Side-chain replacements in a nanobody designed against a CHAD domain-containing protein

The target was a CHAD domain-containing protein from Bacillales: MENLTAEEKQQSVEAFKSIIRKSEKALSHMKTDAPQTRLLEKRMKAARIGAETLLARWEGRELDVCKTDLIEAKKELASLLLTLPSFLKRSKEGSGQRTYIMRRIEAIKVAVFYLDDLIEKIE

The starting nanobody, numbered sequentially like the target, was: QVQLVESGGGLVQAGGSLRLSCAASGFPFELYDMHWYRQAPGKEREWVAAITFDGDETHYADSVKGRFTISRDNAKNTVYLQMNSLKPEDTAVYYCNVNRNLRSSGPNNYWGQGTQVTVSS

Computed backbone of the complex, before any changes:
């Protein structure tokens, strides 16, 4: 992961911003306290932690998140890695949708790698 | 650590305008929605306006729609509230707010110290 270009790093942060934005839009149409609402809130929280982990690693920005929340964020992001490849298979070769999905997969893989490293170092 | 510092309040006559600013630091401002709240003496704090992290959507309380405009400058880590056609009822301490929602325990809601707006008749 240490061999990422500046463009790849920017794309990874932008992928998480896209996840956050789409999660917010979906939540605006959902009932408060419904189970699916809570699942999407967990995804959005995990995406924020993922993005902040990248910014902490690459830009030295502060990350004020306890170990329990890092573990939960990694679990939620790893769950996305189980589902996104099927969306990639259904997307049209060479399309903007396919590029968009690939960038999400790559961003999440990098974030999970750095989350693993961070969790190992915290007591 | 999260800091929110409001400024731009003051005394203004009814029908006048003020622009509030909130300087943010200690978190990646560009990832978070921002809010303005206000609290009149003896009343509960009430929500006024919100703006999404990318500035794409804004939302307003009915009492301020058409008179107030929220905006942000992510390069300056600053959120603004332009207040036009001010009424005595707008007299309050105005607070900037962010909910980070990153922690299962401890604070997720952060507030500035507030800036006083006083609208005279």
């Amino acid at each position: 992961m240490e061999n990422l270009t500046a463009e790849e790093k920017q794309q990874s942060v932008e992928a998480f911003k896209s996840i956050i934005r789409k999660s917010e839009k979906a939540l605006s149409h959902m009932k408060t306290d419904a189970p699916q609402t809570r699942l999407l809130e967990k995804r959005m929280k995990a995406a924020r932690i993922g993005a902040e982990t990248l910014l902490a690693r690459w830009e030295g920005r502060e990350l004020d998140v306890c170990k329990t929340d890092l573990i939960e964020a990694k679990k939620e992001l790893a769950s996305l890695l189980l589902t996104l490849p099927s969306f990639l298979k259904r997307s049209k070769e060479g399309s903007g949708q396919r590029t968009y999905i690939m960038r999400r997969i790559e961003a999440i893989k990098v974030a999970v790698f750095y989350l693993d490293d961070l969790i190992e170092k915290i007591e | 650590q999260v800091q929110l510092v409001e400024s731009g309040g003051g005394l203004v006559q009814a029908g006048g305008s003020l622009r509030l600013s909130c300087a943010a630091s200690g978190f990646p401002f560009e990832l978070y929605d921002m809010h303005w709240y206000r609290q009149a003496p003896g009343k509960e704090r009430e929500w006024v306006a919100a703006i999404t992290f990318d500035g794409d959507e804004t939302h307003y309380a009915d009492s301020v729609k058409g008179r107030f405009t929220i905006s942000r400058d992510n390069a300056k880590n600053t959120v603004y509230l332009q207040m036009n056609s001010l009424k005595p009822e707008d007299t309050a301490v105005y607070y900037c707010n962010v909910n980070r929602n990153l922690r299962s325990s401890g604070p997720n809601n952060y507030w500035g110290q507030g800036t006083q707006v006083t609208v005279s008749s």

All structures were computational predictions, and the effects were calculated from their interfaces rather than measured.

Replacing L31→Y in the nanobody's CDR1 was predicted to be strongly deleterious. Leucine had rested against target K17, with its backbone hydrogen-bonded to target R48. With tyrosine, the complex could not be modelled reliably, so there were no new contacts to compare. The larger ring may have been too bulky for a position so close to the target's helices.

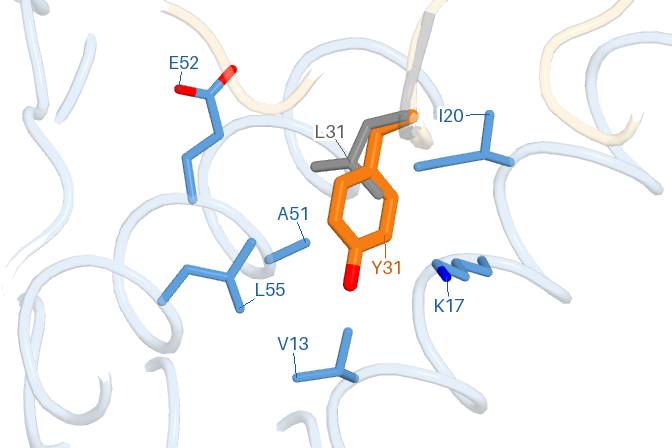
L31→Y is overlaid on the earlier pose near target K17, A51, E52 and L55, with the old side chain gray, the new one orange and target residues blue. Each close-up shows one of several predicted models, with close polar atoms joined by dashes; the text follows the consensus of the predictions, so the two can differ.

F27→E, also in CDR1, brought a large predicted loss. The phenylalanine had made no consistent contact with the target, yet the variant had no dependable binding position. A hydrophobic residue here often supports the fold of CDR1, so a charged one may have unsettled the loop.

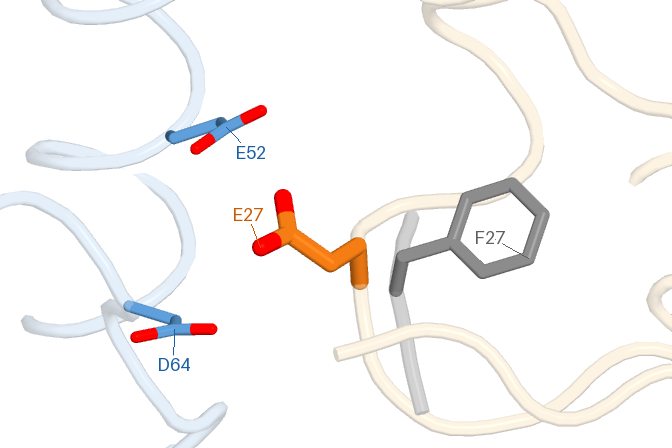
F27→E is shown with target E52 and D64.

Together, P28→N and L31→I were expected to hurt. Proline had lain against target E52, L55 and R61; asparagine still touched the first two and hydrogen-bonded to E52 and R61. Isoleucine kept leucine's contacts and added target E52, while binder E30 moved its salt bridge from target R61 to K17. The new hydrogen bonds may not have repaid the cost of taking a polar amide out of water, but neither replacement was tested alone.

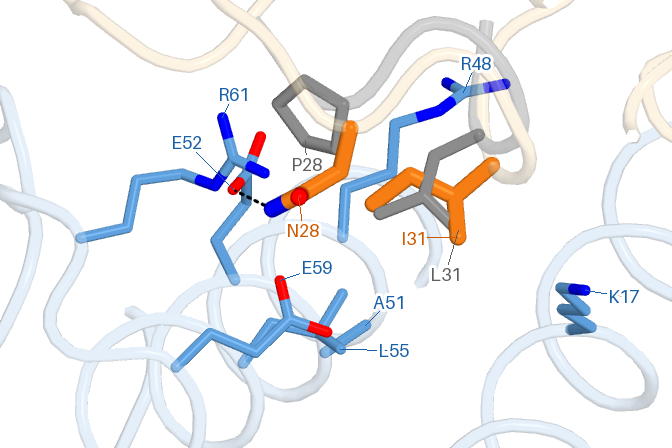
P28→N and L31→I are shown with target K17, R48, E52, L55 and R61.

The CDR1 replacement E30→W was predicted to be deleterious. It exchanged a salt bridge to target R61 for packing against target V13, K17 and L55, and binder L31 lost its contact with K17. The indole apparently gained its place at a neighbor's expense while removing a charge suited to the basic residues nearby.

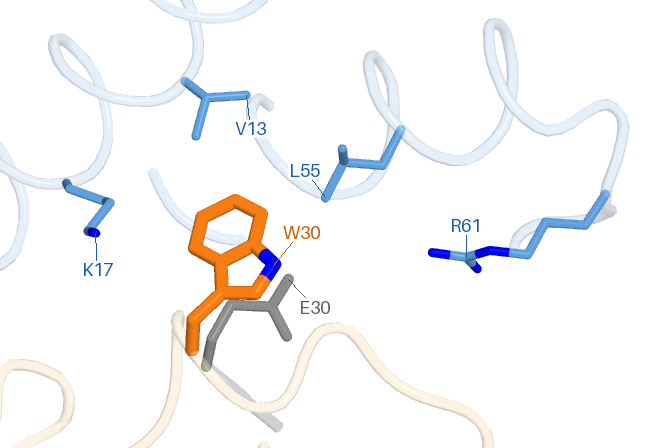
E30→W is shown with target V13, K17, L55 and R61.

In CDR3, N101→D gave a predicted loss. Asparagine had only grazed target K45; aspartate formed a salt bridge with it but also sat near the negative charge of target D69. Although new contacts appeared elsewhere, binder L102 left target R48 and V65 for E41, and binder R103 lost its salt bridge to target D64. Repulsion and the rearranged loop contacts may have outweighed the added ion pairing.

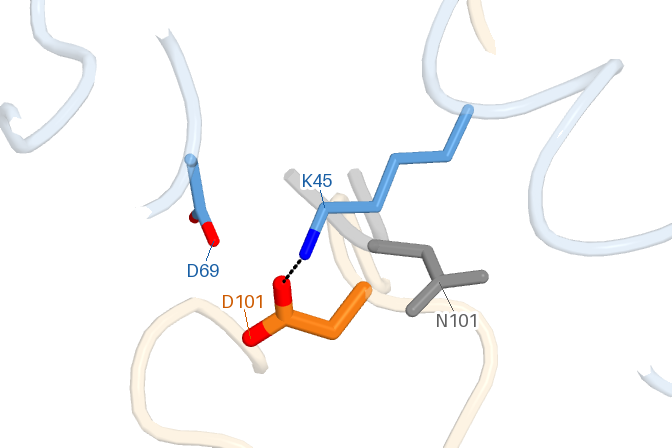
N101→D is shown with target K45 and D69.

Combining D33→K in CDR1 with L102→M in CDR3 was predicted to be neutral. Lysine removed an acid from beside target E24 but made only marginal contact with E24 and R48. Methionine kept leucine's contact with target V65 and exchanged R48 for I49 and E52. Either both replacements mattered little or their effects cancelled, and neither was kept.

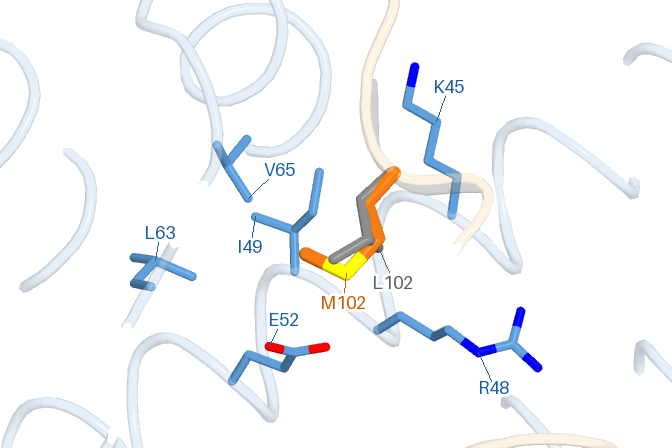
L102→M is shown with target R48, I49, E52 and V65.

A variant with P28→L in CDR1 and D54→E in CDR2 was expected to hurt. Leucine stayed against target E52 and L55, adding contact with A51 and a backbone hydrogen bond to E52, but no longer reached R61. Glutamate preserved the salt bridge to target R21 and also lay against it. Binder E30 switched from target R61 to K17 and came near the acidic E14. Losing both contacts with R61 may have contributed, though the pairing left the cause unresolved.

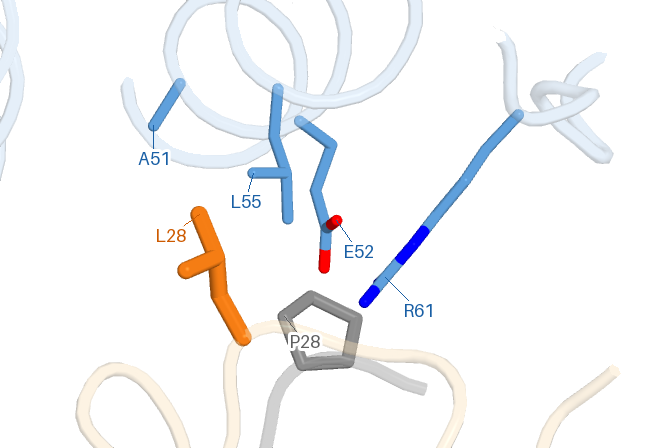
P28→L is shown with target A51, E52, L55 and R61.

D33→E in CDR1 with D56→S in CDR2 produced no appreciable predicted change. The longer acid at position 33 remained beside target E24, leaving the like charges together. Serine gave up only aspartate's faint contacts with target R21 and K25. Among a few shifts elsewhere, binder L102 moved from target R48 to I49. The pair was not carried forward.

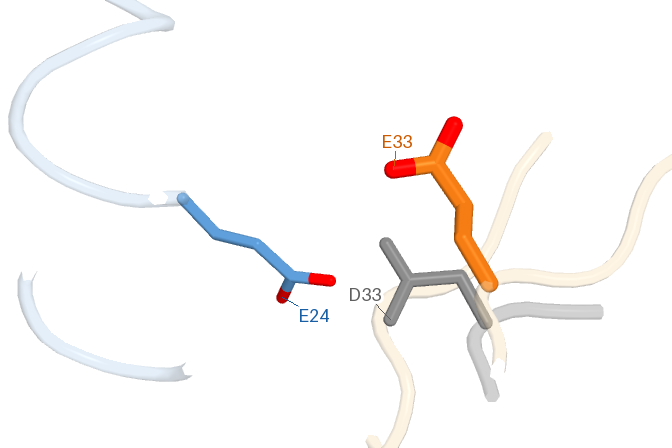
D33→E is shown with target E24.

L31→Q in CDR1 with R100→D in CDR3 was predicted to be strongly deleterious. Leucine had packed against target K17 and arginine had formed a salt bridge with target E52, whereas the variant could not be placed on the target with confidence. A polar group in leucine's place or an acid facing E52 could each have been responsible. The starting sequence remained the working design.

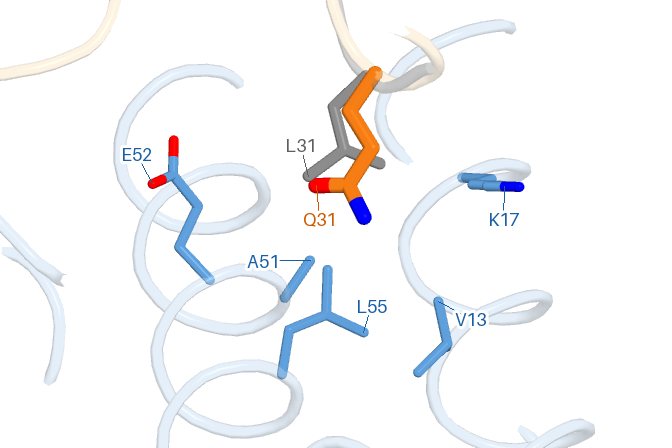
L31→Q is overlaid on the earlier pose near target V13, K17, A51, E52 and L55.

D54→S in CDR2 with R103→N in CDR3 was predicted to be beneficial, and both entered the working design. Serine gave up the salt bridge to target R21 and scarcely reached that residue. Asparagine traded arginine's salt bridge with target D64 for hydrogen bonds to the backbone of D64 and C66. Those residues lay in a loop, where backbone groups are more available than in a helix, which plausibly suited a short amide. The variant did not separate the two contributions.

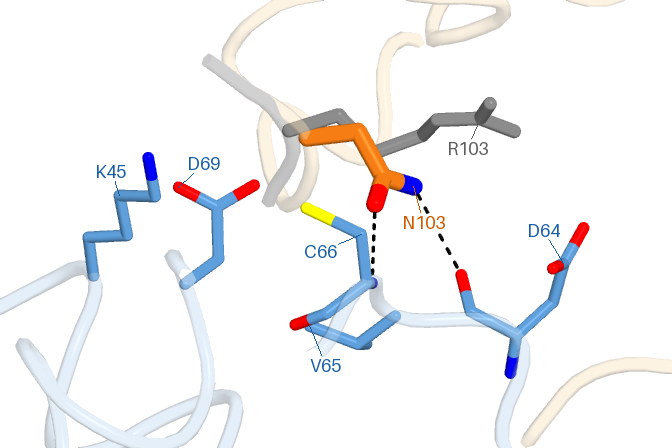
R103→N is shown with target K45, D64, V65, C66 and D69.

P28→F in CDR1 gave a predicted gain and was carried forward. Phenylalanine retained proline's contacts with target E52, L55 and R61 and extended to A56. Binder L31 and L102 both gained contact with target E52, while binder E30 moved its salt bridge from target R61 to K17 and binder Q1 lost a hydrogen bond to target E62. The ring probably covered this patch more fully. Neither asparagine nor leucine had reached A56, although each had come with a second replacement.

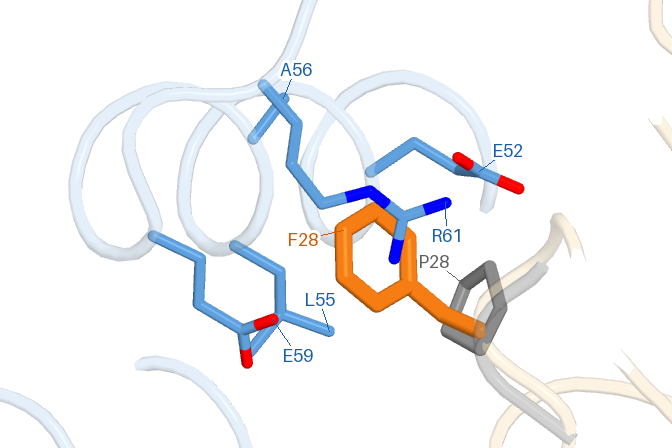
P28→F is shown with target E52, L55, A56, E59 and R61.

Pairing E57→K in CDR2 with the reversion N103→R was expected to hurt. Lysine lost glutamate's salt bridge to target R21 and found no stable partner, and binder D56 lost a salt bridge it had by then formed with target K25. Arginine gave up the hydrogen bonds to the target loop's backbone and only brushed K45, D64 and D69. This fitted a preference for asparagine at 103, but a positive charge near target R21 could also have explained it.

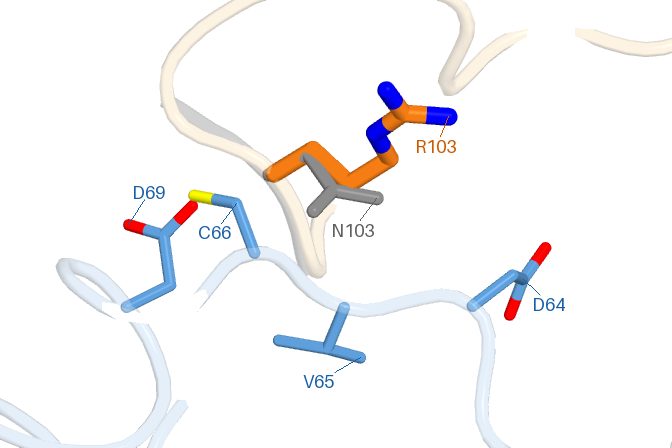
N103→R is shown with target D64, V65, C66 and D69.

On its own, S54→E in CDR2 was predicted to be neutral, and serine stayed. Where serine had lightly touched target R21, glutamate formed no salt bridge and lay near the like charge of target E14. The bridge from binder D56 to target K25 also disappeared. The lack of an effect suggested that position 54 contributed little in this setting.

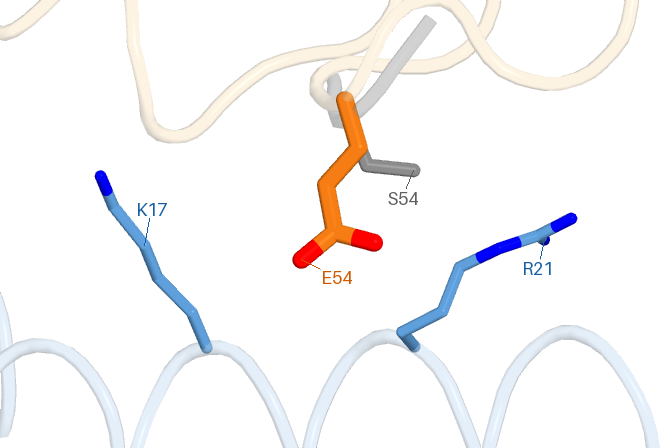
S54→E is shown with target K17 and R21.

The CDR3 replacement N101→P was expected to help, and it joined the working design. Proline, like asparagine, made only glancing contact with target K45, so its own contacts did not explain the result. Neighboring binder L102 gained packing against target I49, although binder E30 came near the acidic target E59 and binder D56 lost its bridge to target K25. Proline may have held the loop in a shape that seated L102 well, whereas aspartate had displaced that leucine.

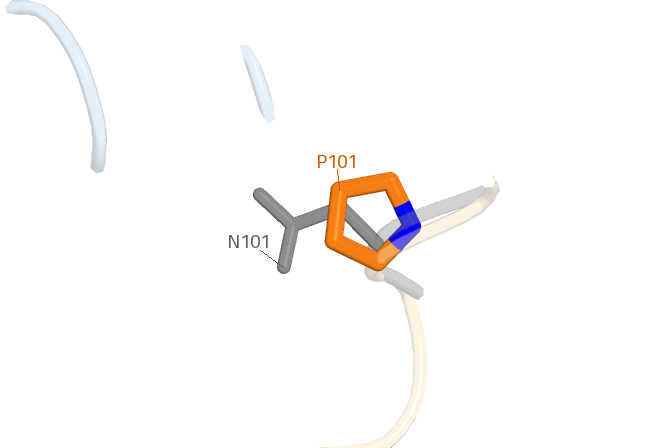
N101→P is shown with no target residue close enough to draw.

Making Y32→H and D33→N together in CDR1 led to a predicted loss. Tyrosine had packed against target R48 and E52 and hydrogen-bonded to E52, while the smaller histidine hardly reached either. Asparagine replaced the like-charge pairing with target E24 by a hydrogen bond. Elsewhere, binder E30 returned from target K17 to R61, and binder R100 traded a salt bridge with target D64 for a hydrogen bond to its backbone. Losing tyrosine's contacts seemed the likelier cause, though it was not isolated.

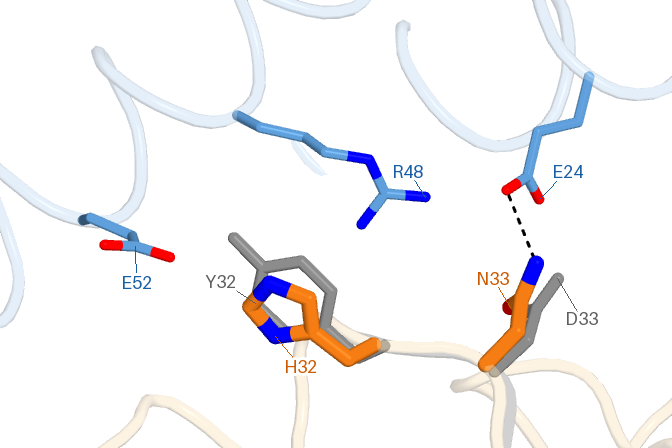
Y32→H and D33→N are shown with target E24, R48 and E52.

The best design carried P28→F, D54→S, N101→P and R103→N, a large predicted gain over the start with a confidently modelled interface: QVQLVESGGGLVQAGGSLRLSCAASGFFFELYDMHWYRQAPGKEREWVAAITFSGDETHYADSVKGRFTISRDNAKNTVYLQMNSLKPEDTAVYYCNVNRPLNSSGPNNYWGQGTQVTVSS

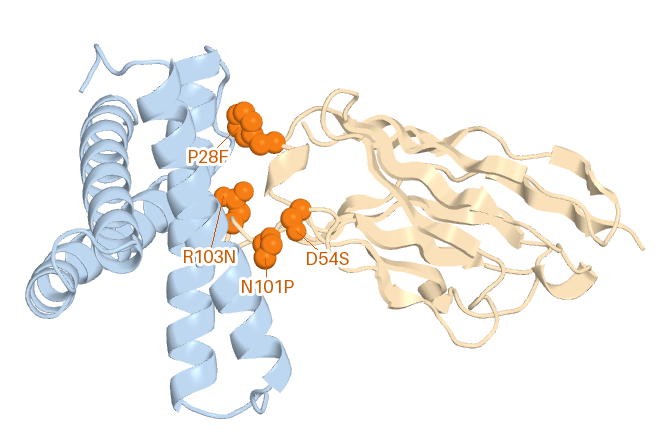
The whole final complex is shown with the target pale blue, the binder pale orange and the side chains that differ from the start as orange spheres.

Overall, the predictions favored a CDR1 that laid hydrophobic and aromatic side chains along the target helix bearing R48, E52 and L55. Binder F28 covered target E52, L55, A56 and R61; binder L31 fitted among target K17, A51, E52 and L55; and binder Y32 combined packing with a hydrogen bond to target E52. Glutamate at binder position 30, which could pair with target K17 or R61, was preferred to tryptophan. In CDR2, F53 rested on target K17, I20 and R21 but was never varied. An acid paired with target R21 in both the starting and best designs, with binder D56 filling that role in the latter.

In CDR3, the favored arrangement had R100 bridging to target E52 and D64, proline at 101, and L102 against target R48, I49, E52 and V65. Short polar side chains followed, with binder N103 bonding to the backbone of target D64 and C66, and binder S104 to target D69. Binder position 54 appeared tolerant, and no variant that relieved the like charges of binder D33 and target E24 gave a net predicted gain.

The predictions argued most strongly against tyrosine at binder position 31, glutamate at 27, and glutamine at 31 combined with aspartate at 100. They also disfavored aspartate at 101 and the paired replacements that removed binder Y32 or N103. An extra salt bridge was not enough to signal an improvement; the favored designs had broader packing on the helix and hydrogen bonds to the adjoining loop's backbone.